Side-chain replacements in a nanobody against LolA

The surface that this binder covered was largely hydrophobic, formed by a set of beta strands with neighbouring helices and a loop, and dotted with a few polar side chains. It belonged to LolA, the outer membrane lipoprotein carrier protein of Gammaproteobacteria. The binder was a nanobody (VHH) of 122 residues. All structures and binding effects described here were computed, not measured.

Target sequence: MNRYLLFFLLLLSSASYAELTFKQLDNVSEAPEQLSGHFTQEKYLSALDTSLISTGLFYYHQGQMLQWKTLKPIQNELVMTPSAIINKQGDQELLRLDTNSNPIAGILSEIFFSALAAEWNNLAMYFELSGEINGKNWYAKLLPTDRTMAQVISLVELKGDTLLRELIFHEKSGDRTTIRFDRLNQ

Starting nanobody: QVQLVESGGGLVQAGGSLRLSCAASGFTFGIFVMAWFRRAPGKEREFVAAITMSDGTTFYTDSVKGRFTISRDHAKNTVSLQMNSLRPEDTAVYYCAALDSSRGPFLWKFYWGQGTRVTVSA

Predicted structure:
Amino acid sequence: MNRYLLFFLLLLSSASYAELTFKQLDNVSEAPEQLSGHFTQEKYLSALDTSLISTGLFYYHQGQMLQWKTLKPIQNELVMTPSAIINKQGDQELLRLDTNSNPIAGILSEIFFSALAAEWNNLAMYFELSGEINGKNWYAKLLPTDRTMAQVISLVELKGDTLLRELIFHEKSGDRTTIRFDRLNQ
Amino acid sequence: QVQLVESGGGLVQAGGSLRLSCAASGFTFGIFVMAWFRRAPGKEREFVAAITMSDGTTFYTDSVKGRFTISRDHAKNTVSLQMNSLRPEDTAVYYCAALDSSRGPFLWKFYWGQGTRVTVSA
């Protein structure tokens, strides 16, 4: 078998990974009344060919909002809602990103609130899902099908159990954001 | 309003030195990283040097290591680029850039200055 035929066969075999469904994710997921924990974020900046690390805390209360407090290296507070990502300093709103007009903010809000509500099916409007599930542990790839989102996002990778544990956000620019959650409390 | 103002560009002979400066204003939450990029005629913008504003960690592209030094004045949100042993291939428009922490770790965005021209004659 020549080199090109083997390469072609390997490309065809990659399609066999589309086993996971949004319904299976809904079924394995919890929808907690509250959730808090720690996060670690790595932002790979392709223009600099380097990564920047930040850490902090988050707090979620069902029916309200997701608070996201970066502690290192620079203190910063975000409030995430379905309609906006809001940067705050104490009680002051310092910046507002509308999820309807900012595609990345919209995607992040949709993913986090779908996961927290155990309503992963909401993402079917914007993404094609593939991945694997083993017991309660799963790995997912979200490929954007929405034209506006596909102009800024190339791929989202997710891992979890009853809760989302890791997110990798791949931008068309070549930038990449990895978020890992730990020390989760309900 | 966010502004980045570069200064210090000019014409210099090969082997000479220049010092570029950039002052940032209008960043309400602070600046995570300040950086220098350059664009030579007919080429894409390329990374030159960067510095984290909180702890002063520096990054350099290979072609400028040992010749260029980035430094910061944290209190004034100012960065400088000391360029020594300049070569004709360093000829470019040099852009100051700042990574705004106001968008949080998810949505970091670079803001760009207008640029300052550096010409290195043989």

Residues are numbered sequentially along each chain, not by an antibody scheme, and every replacement was in the binder. At the start, the nanobody's third binding loop, CDR3, placed F106 and L107 among nonpolar target residues and laid W108 against LolA's K43 and L52. CDR1 also reached LolA's L52, CDR2 met its T50, and the framework residues F37 and F47 covered its helical A47 and L48.

1. A35H and R103Q together likely made a poorer binder than the starting design. A35, in CDR1, had made no steady contact with the target, while R103, in CDR3, had only grazed LolA's L78, L95, L97 and N102. The mutant could not be placed reliably on the target, so its contacts were unknown, and neither replacement could be blamed alone.

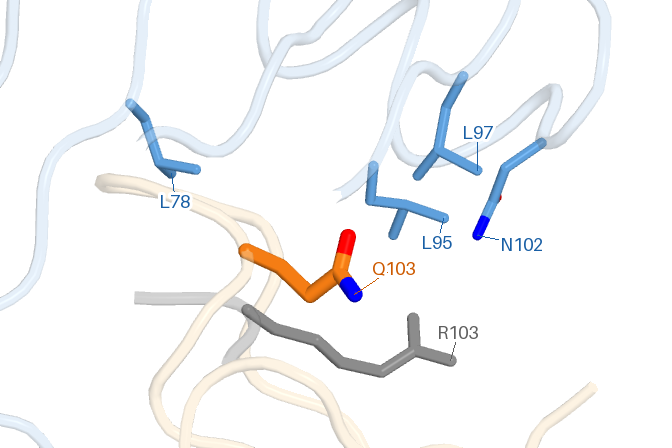
R103Q near LolA's L78, L95, L97 and N102, with the old side chain in gray, the new one in orange and target residues in blue. Here and below, any dashes link polar atoms that lie close in one sampled model; some don't hold up in repeat predictions, and the text doesn't count them.

2. By the model's reckoning, the F106Q mutant was a weaker binder than the starting design. The CDR3 phenylalanine had nestled among LolA's W68, M80, L108, F112 and I179, and with glutamine no dependable binding arrangement emerged. A polar amide was probably a poor substitute for a ring in such oily surroundings.

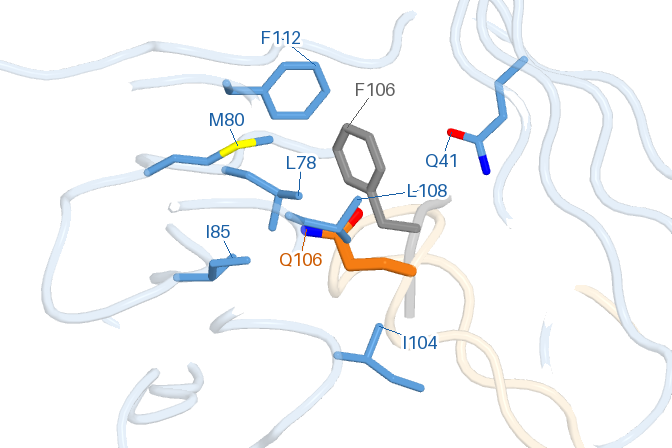
F106Q laid onto the earlier design's pose, with LolA residues including M80, L108 and F112.

3. F110W was predicted to improve binding greatly. This CDR3 position rested against LolA's L48 both before and after. The larger indole may have covered that leucine more fully, although the unchanged contact did not explain so large a gain. This mutant became the best design so far, and W110 was carried forward.

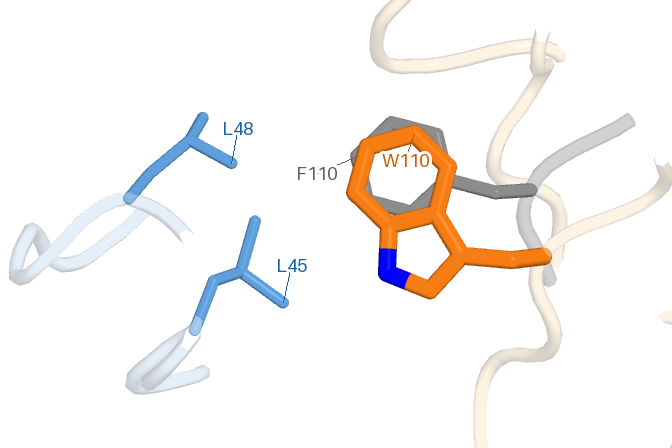
F110W beside LolA's L45 and L48.

4. Our model suggested that F29T did not appreciably affect recognition of the target. F29, in CDR1, had touched LolA's N87 and L95 at the start, but had no steady partner in the best design so far. Threonine only brushed the target's N76, N87 and L94, so apparently little was lost or gained. It was not kept.

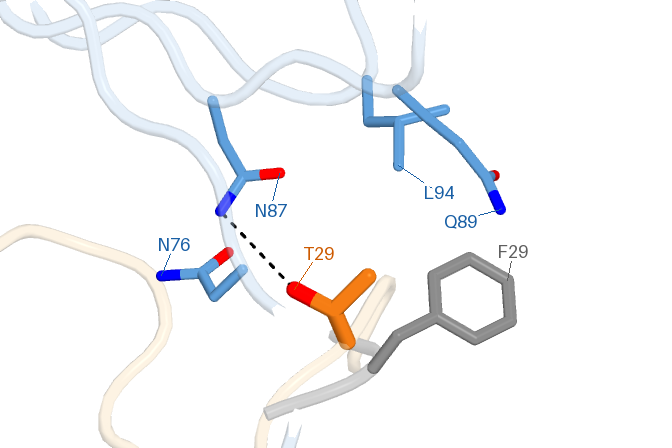
F29T with LolA's N76, N87, Q89 and L94.

5. The model output for F29S was essentially unaltered binding to the target. Where phenylalanine had lacked a steady contact, serine skimmed LolA's I74, Q75 and N76. Elsewhere, the binder gained contacts with the target's L94, L97 and Q41, but lost those from P105 to LolA's L78 and from F106 to its W68, along with a backbone hydrogen bond to its T177. These shifts may have cancelled out, and F29 stayed.

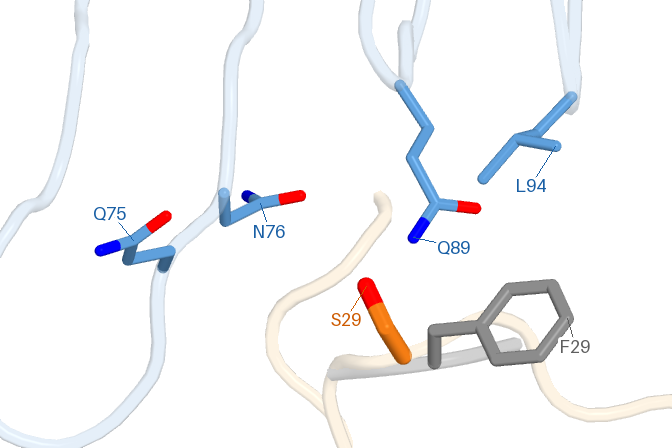
F29S with LolA's Q75, N76, Q89 and L94.

6. With F27M and F59H, the modelled association with the target seemed to improve. In CDR1, the flexible M27 reached LolA's L95, whereas F27 had had no steady partner. In CDR2, H59 kept the phenylalanine's contact with the target's T50 but not with L48. The binder's S102 gained a backbone hydrogen bond to LolA's N87, and F32 settled against its L52 and P73, while P105 and F106 lost some contacts. Neither replacement could be credited alone, and both passed into the new best design so far.

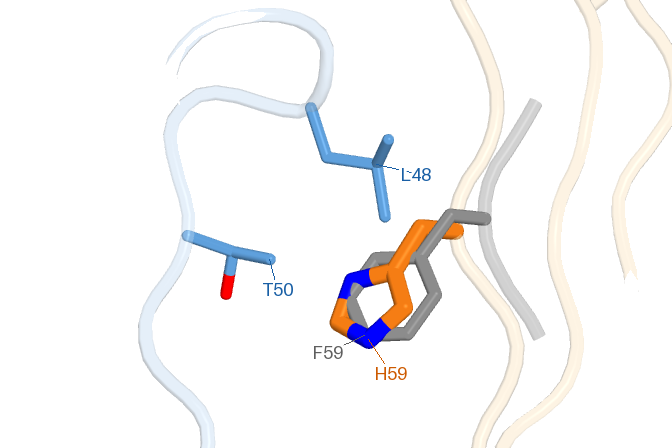
F59H beside LolA's L48 and T50.

7. F29S, made in this updated binder, was likely on par with the best design so far. This time the ring had lain against LolA's N87 and L94, and serine barely reached I74. The binder's M27 picked up the target's L94, perhaps making up for the missing ring. The replacement was not retained.

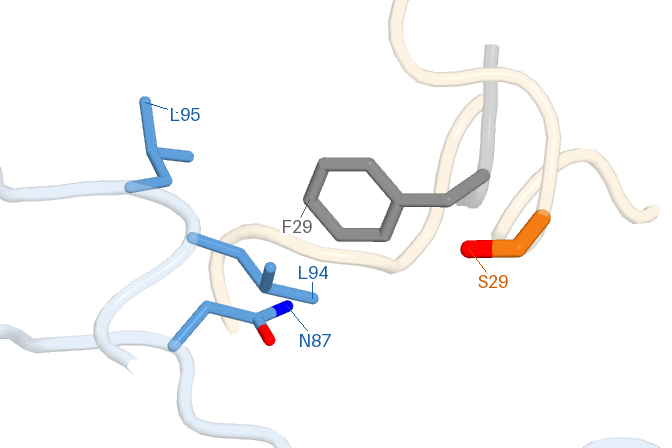
F29S with LolA's N87, L94 and L95.

8. By the model's reckoning, the mutant with S102F and F106H was a far weaker binder than the best design so far. Position 102 in CDR3 exchanged its backbone hydrogen bond to LolA's N87 for contacts with the target's Q41 and S54. F106 had touched LolA's L108, F112, L167, F169, T177 and I179, but histidine held none of them steadily, and the binder shifted. This fitted the idea that position 106 needed a nonpolar side chain, though S102F may have contributed.

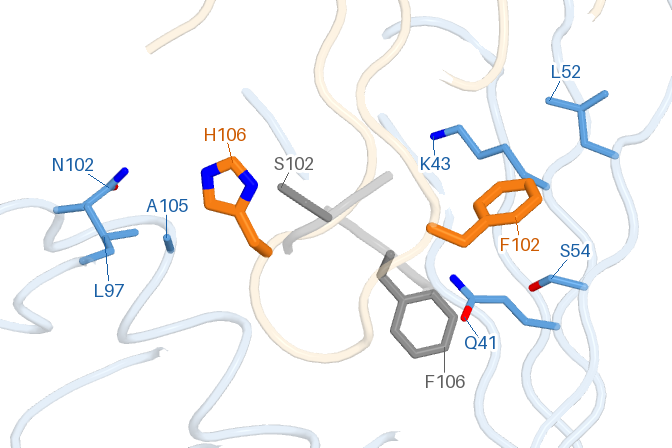
F106H and S102F, with the old binder laid onto the new pose and LolA residues including Q41, S54 and A105.

9. W108Y had little effect on predicted binding. The CDR3 tryptophan had lain across LolA's K43 and L52. Tyrosine kept the first contact, lost the second and formed a hydrogen bond to the target's Q41, plausibly an even trade of nonpolar surface for a polar bond. W108 stayed.

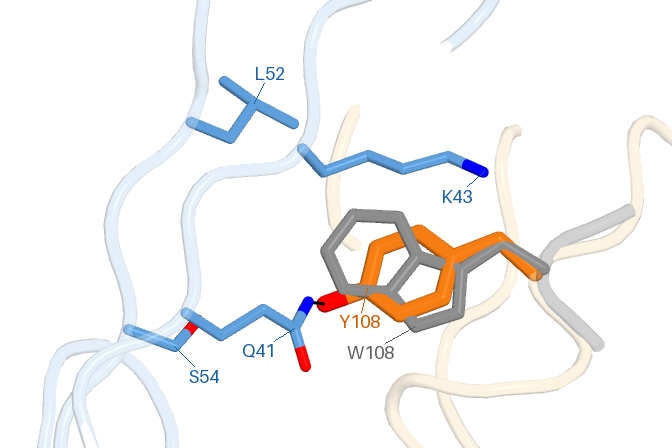
W108Y with LolA's Q41, K43, L52 and S54.

10. Our model suggested that F29R left recognition of the target about the same. Arginine gave up the ring's contacts with LolA's N87 and L94 and hydrogen bonded to its Q89, while a few contacts elsewhere lapsed, including that of M27 with the target's L95. The new bond brought no net advantage, and arginine was not kept.

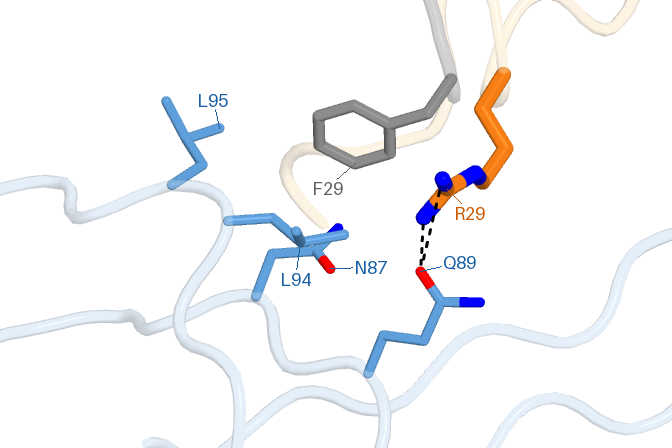
F29R with LolA's N87, Q89, L94 and L95.

11. The model output for S102W with W110M was severely impaired binding to the target. In the best design so far, these CDR3 positions had supplied the backbone hydrogen bond to LolA's N87 and a ring against its L48. The mutant had no trustworthy placement from which to read contacts. Added bulk at 102, loss of the indole at 110, or both could have been responsible.

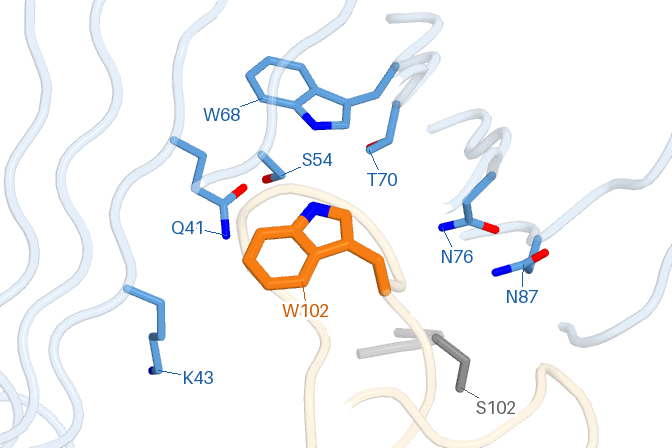
S102W laid onto the earlier design's pose, with LolA residues including Q41, W68 and N87.

12. With L107M, the computed association with the target seemed to hold. The CDR3 leucine had leaned on LolA's helical I104, A105 and L108, and methionine kept the latter two. One medium-sized hydrophobic side chain apparently served as well as the other, and L107 remained.

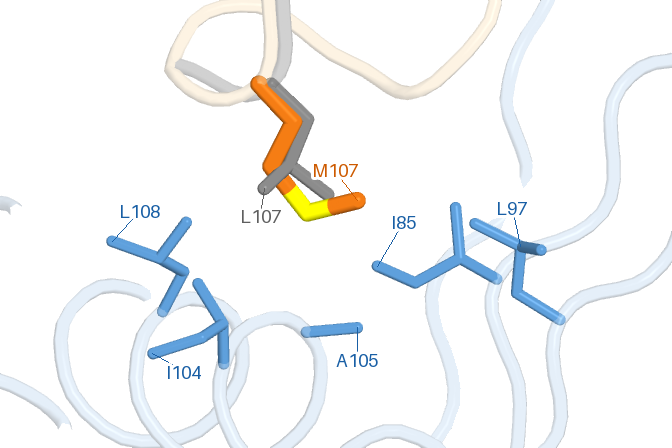
L107M with LolA residues including I104, A105 and L108.

13. F32V likely made a far better binder than the best design so far, according to the model. In CDR1, phenylalanine had touched LolA's L52 and P73, whereas valine touched only L52. The binder's V33 and P105 also lost contacts, so the contacts did not account for the gain. A compact side chain may simply have fitted with less strain. The mutant became the best design so far, and V32 was carried forward.

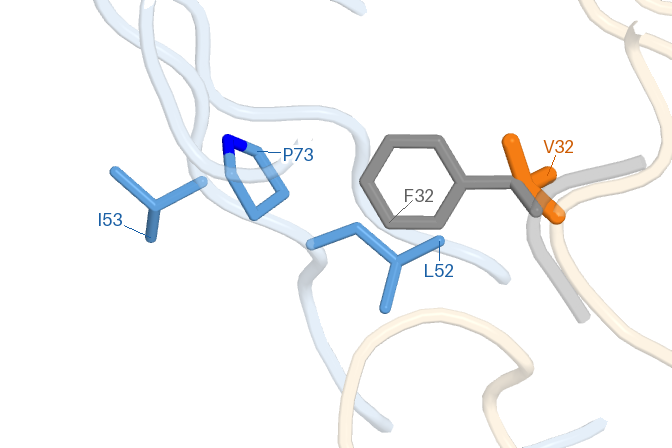
F32V beside LolA's L52, I53 and P73.

14. By the model's reckoning, the L107Y mutant was about as good a binder as the best design so far. Tyrosine retained leucine's contacts with LolA's A105 and L108 and added I104. Taken with the methionine result, this suggested that the helix accepted varied hydrophobic shapes without rewarding extra size. Leucine again stayed.

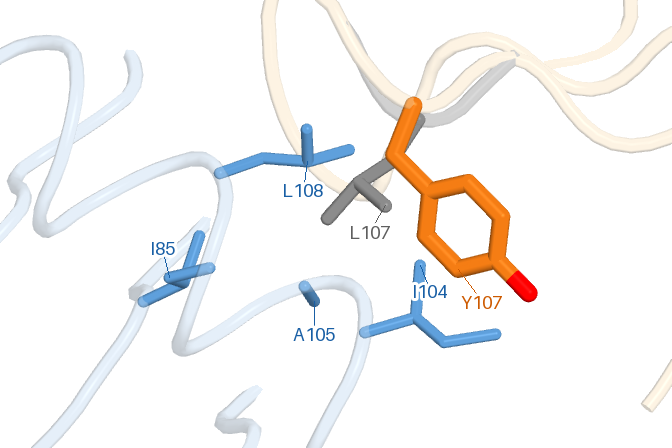
L107Y with LolA's I85, I104, A105 and L108.

15. W108L weakened predicted binding. Leucine still met LolA's K43 but no longer its L52, and a new backbone hydrogen bond from the binder's P105 to the target's Q41 did not compensate. Since tyrosine had also lost L52 without penalty, the important feature may have been a broad aromatic face, or a side chain able to engage a second partner.

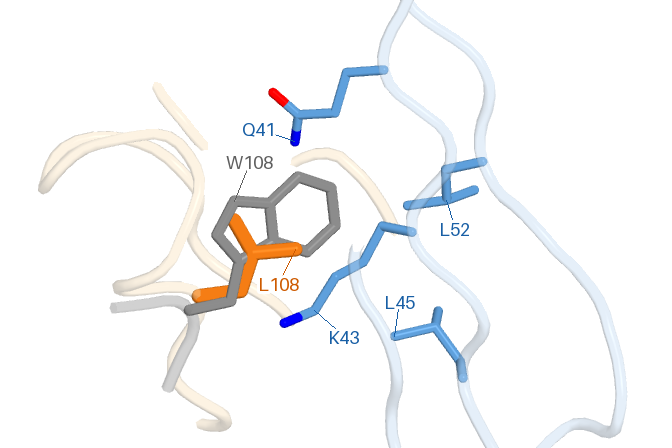
W108L with LolA's Q41, K43, L45 and L52.

16. Our model suggested that L99W greatly hindered recognition of the target. Leucine, near the start of CDR3, had touched only LolA's L45, while tryptophan reached K43 and L52 as well. The added contacts did not explain the loss. One possibility was that the bulky ring crowded a patch already occupied by the binder's W108.

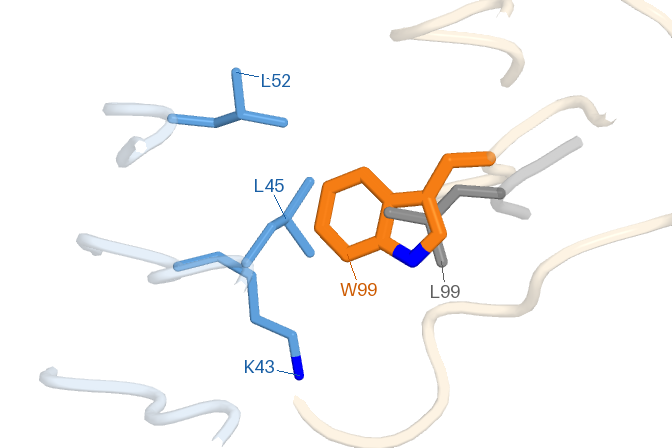
L99W with LolA's K43, L45 and L52.

17. The model output for P105D was impaired binding to the target. The CDR3 proline had sat against LolA's I179, whereas aspartate lay by the target's A105, and the binder moved, losing the contacts of its S54 with LolA's P73 and I74. Placing a charge in a nonpolar region and removing proline's restraint on the loop were both plausible causes.

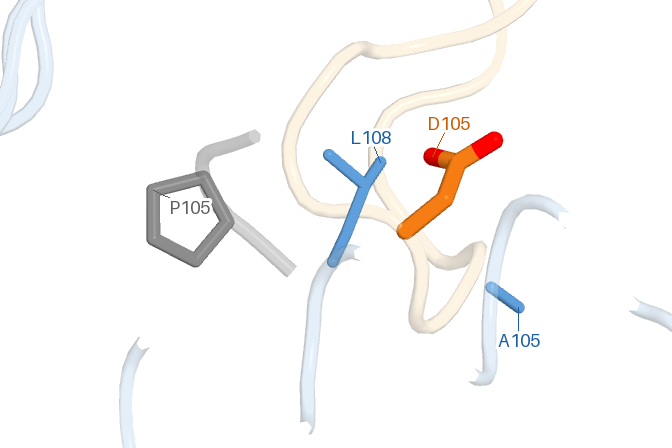
P105D, with the old binder laid onto the new pose and LolA's A105 and L108.

The best design overall was mutant 13, which carried F27M, F32V, F59H and F110W. It was predicted to bind far better than the starting design, and its interface was modelled with confidence.

Final nanobody: QVQLVESGGGLVQAGGSLRLSCAASGMTFGIVVMAWFRRAPGKEREFVAAITMSDGTTHYTDSVKGRFTISRDHAKNTVSLQMNSLRPEDTAVYYCAALDSSRGPFLWKWYWGQGTRVTVSA

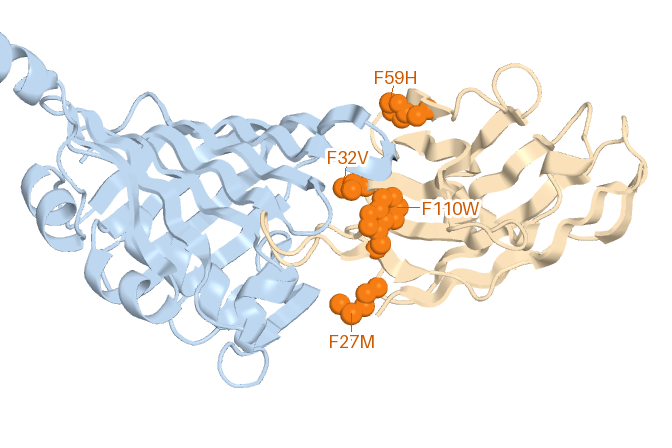
The whole final complex, with LolA in pale blue, the binder in pale orange and the side chains that differ from the start as orange spheres.

Against LolA, the predictions favored a mainly hydrophobic interface led by CDR3. They favored phenylalanine at binder position 106, against the target's F112, L167, F169 and I179, with proline beside it at 105. Position 108 did best with an aromatic ring over LolA's K43, and 110 with tryptophan against its L48. Modest size was preferred at two sites: leucine at 99 against the target's L45, and valine at 32 against its L52. The binder's M27 and H59 were supported only as a pair. Position 107 accepted leucine, methionine or tyrosine, and position 29 tolerated aromatic, small polar and positively charged side chains alike.

The predictions argued against polar side chains at binder position 106, aspartate at 105, leucine at 108 and large rings at 32 or 99. Bulk in place of the binder's S102 was also suspect, though it was never tested alone. Overall, they favored side chains sized to fit each patch of LolA over those that merely touched more of it.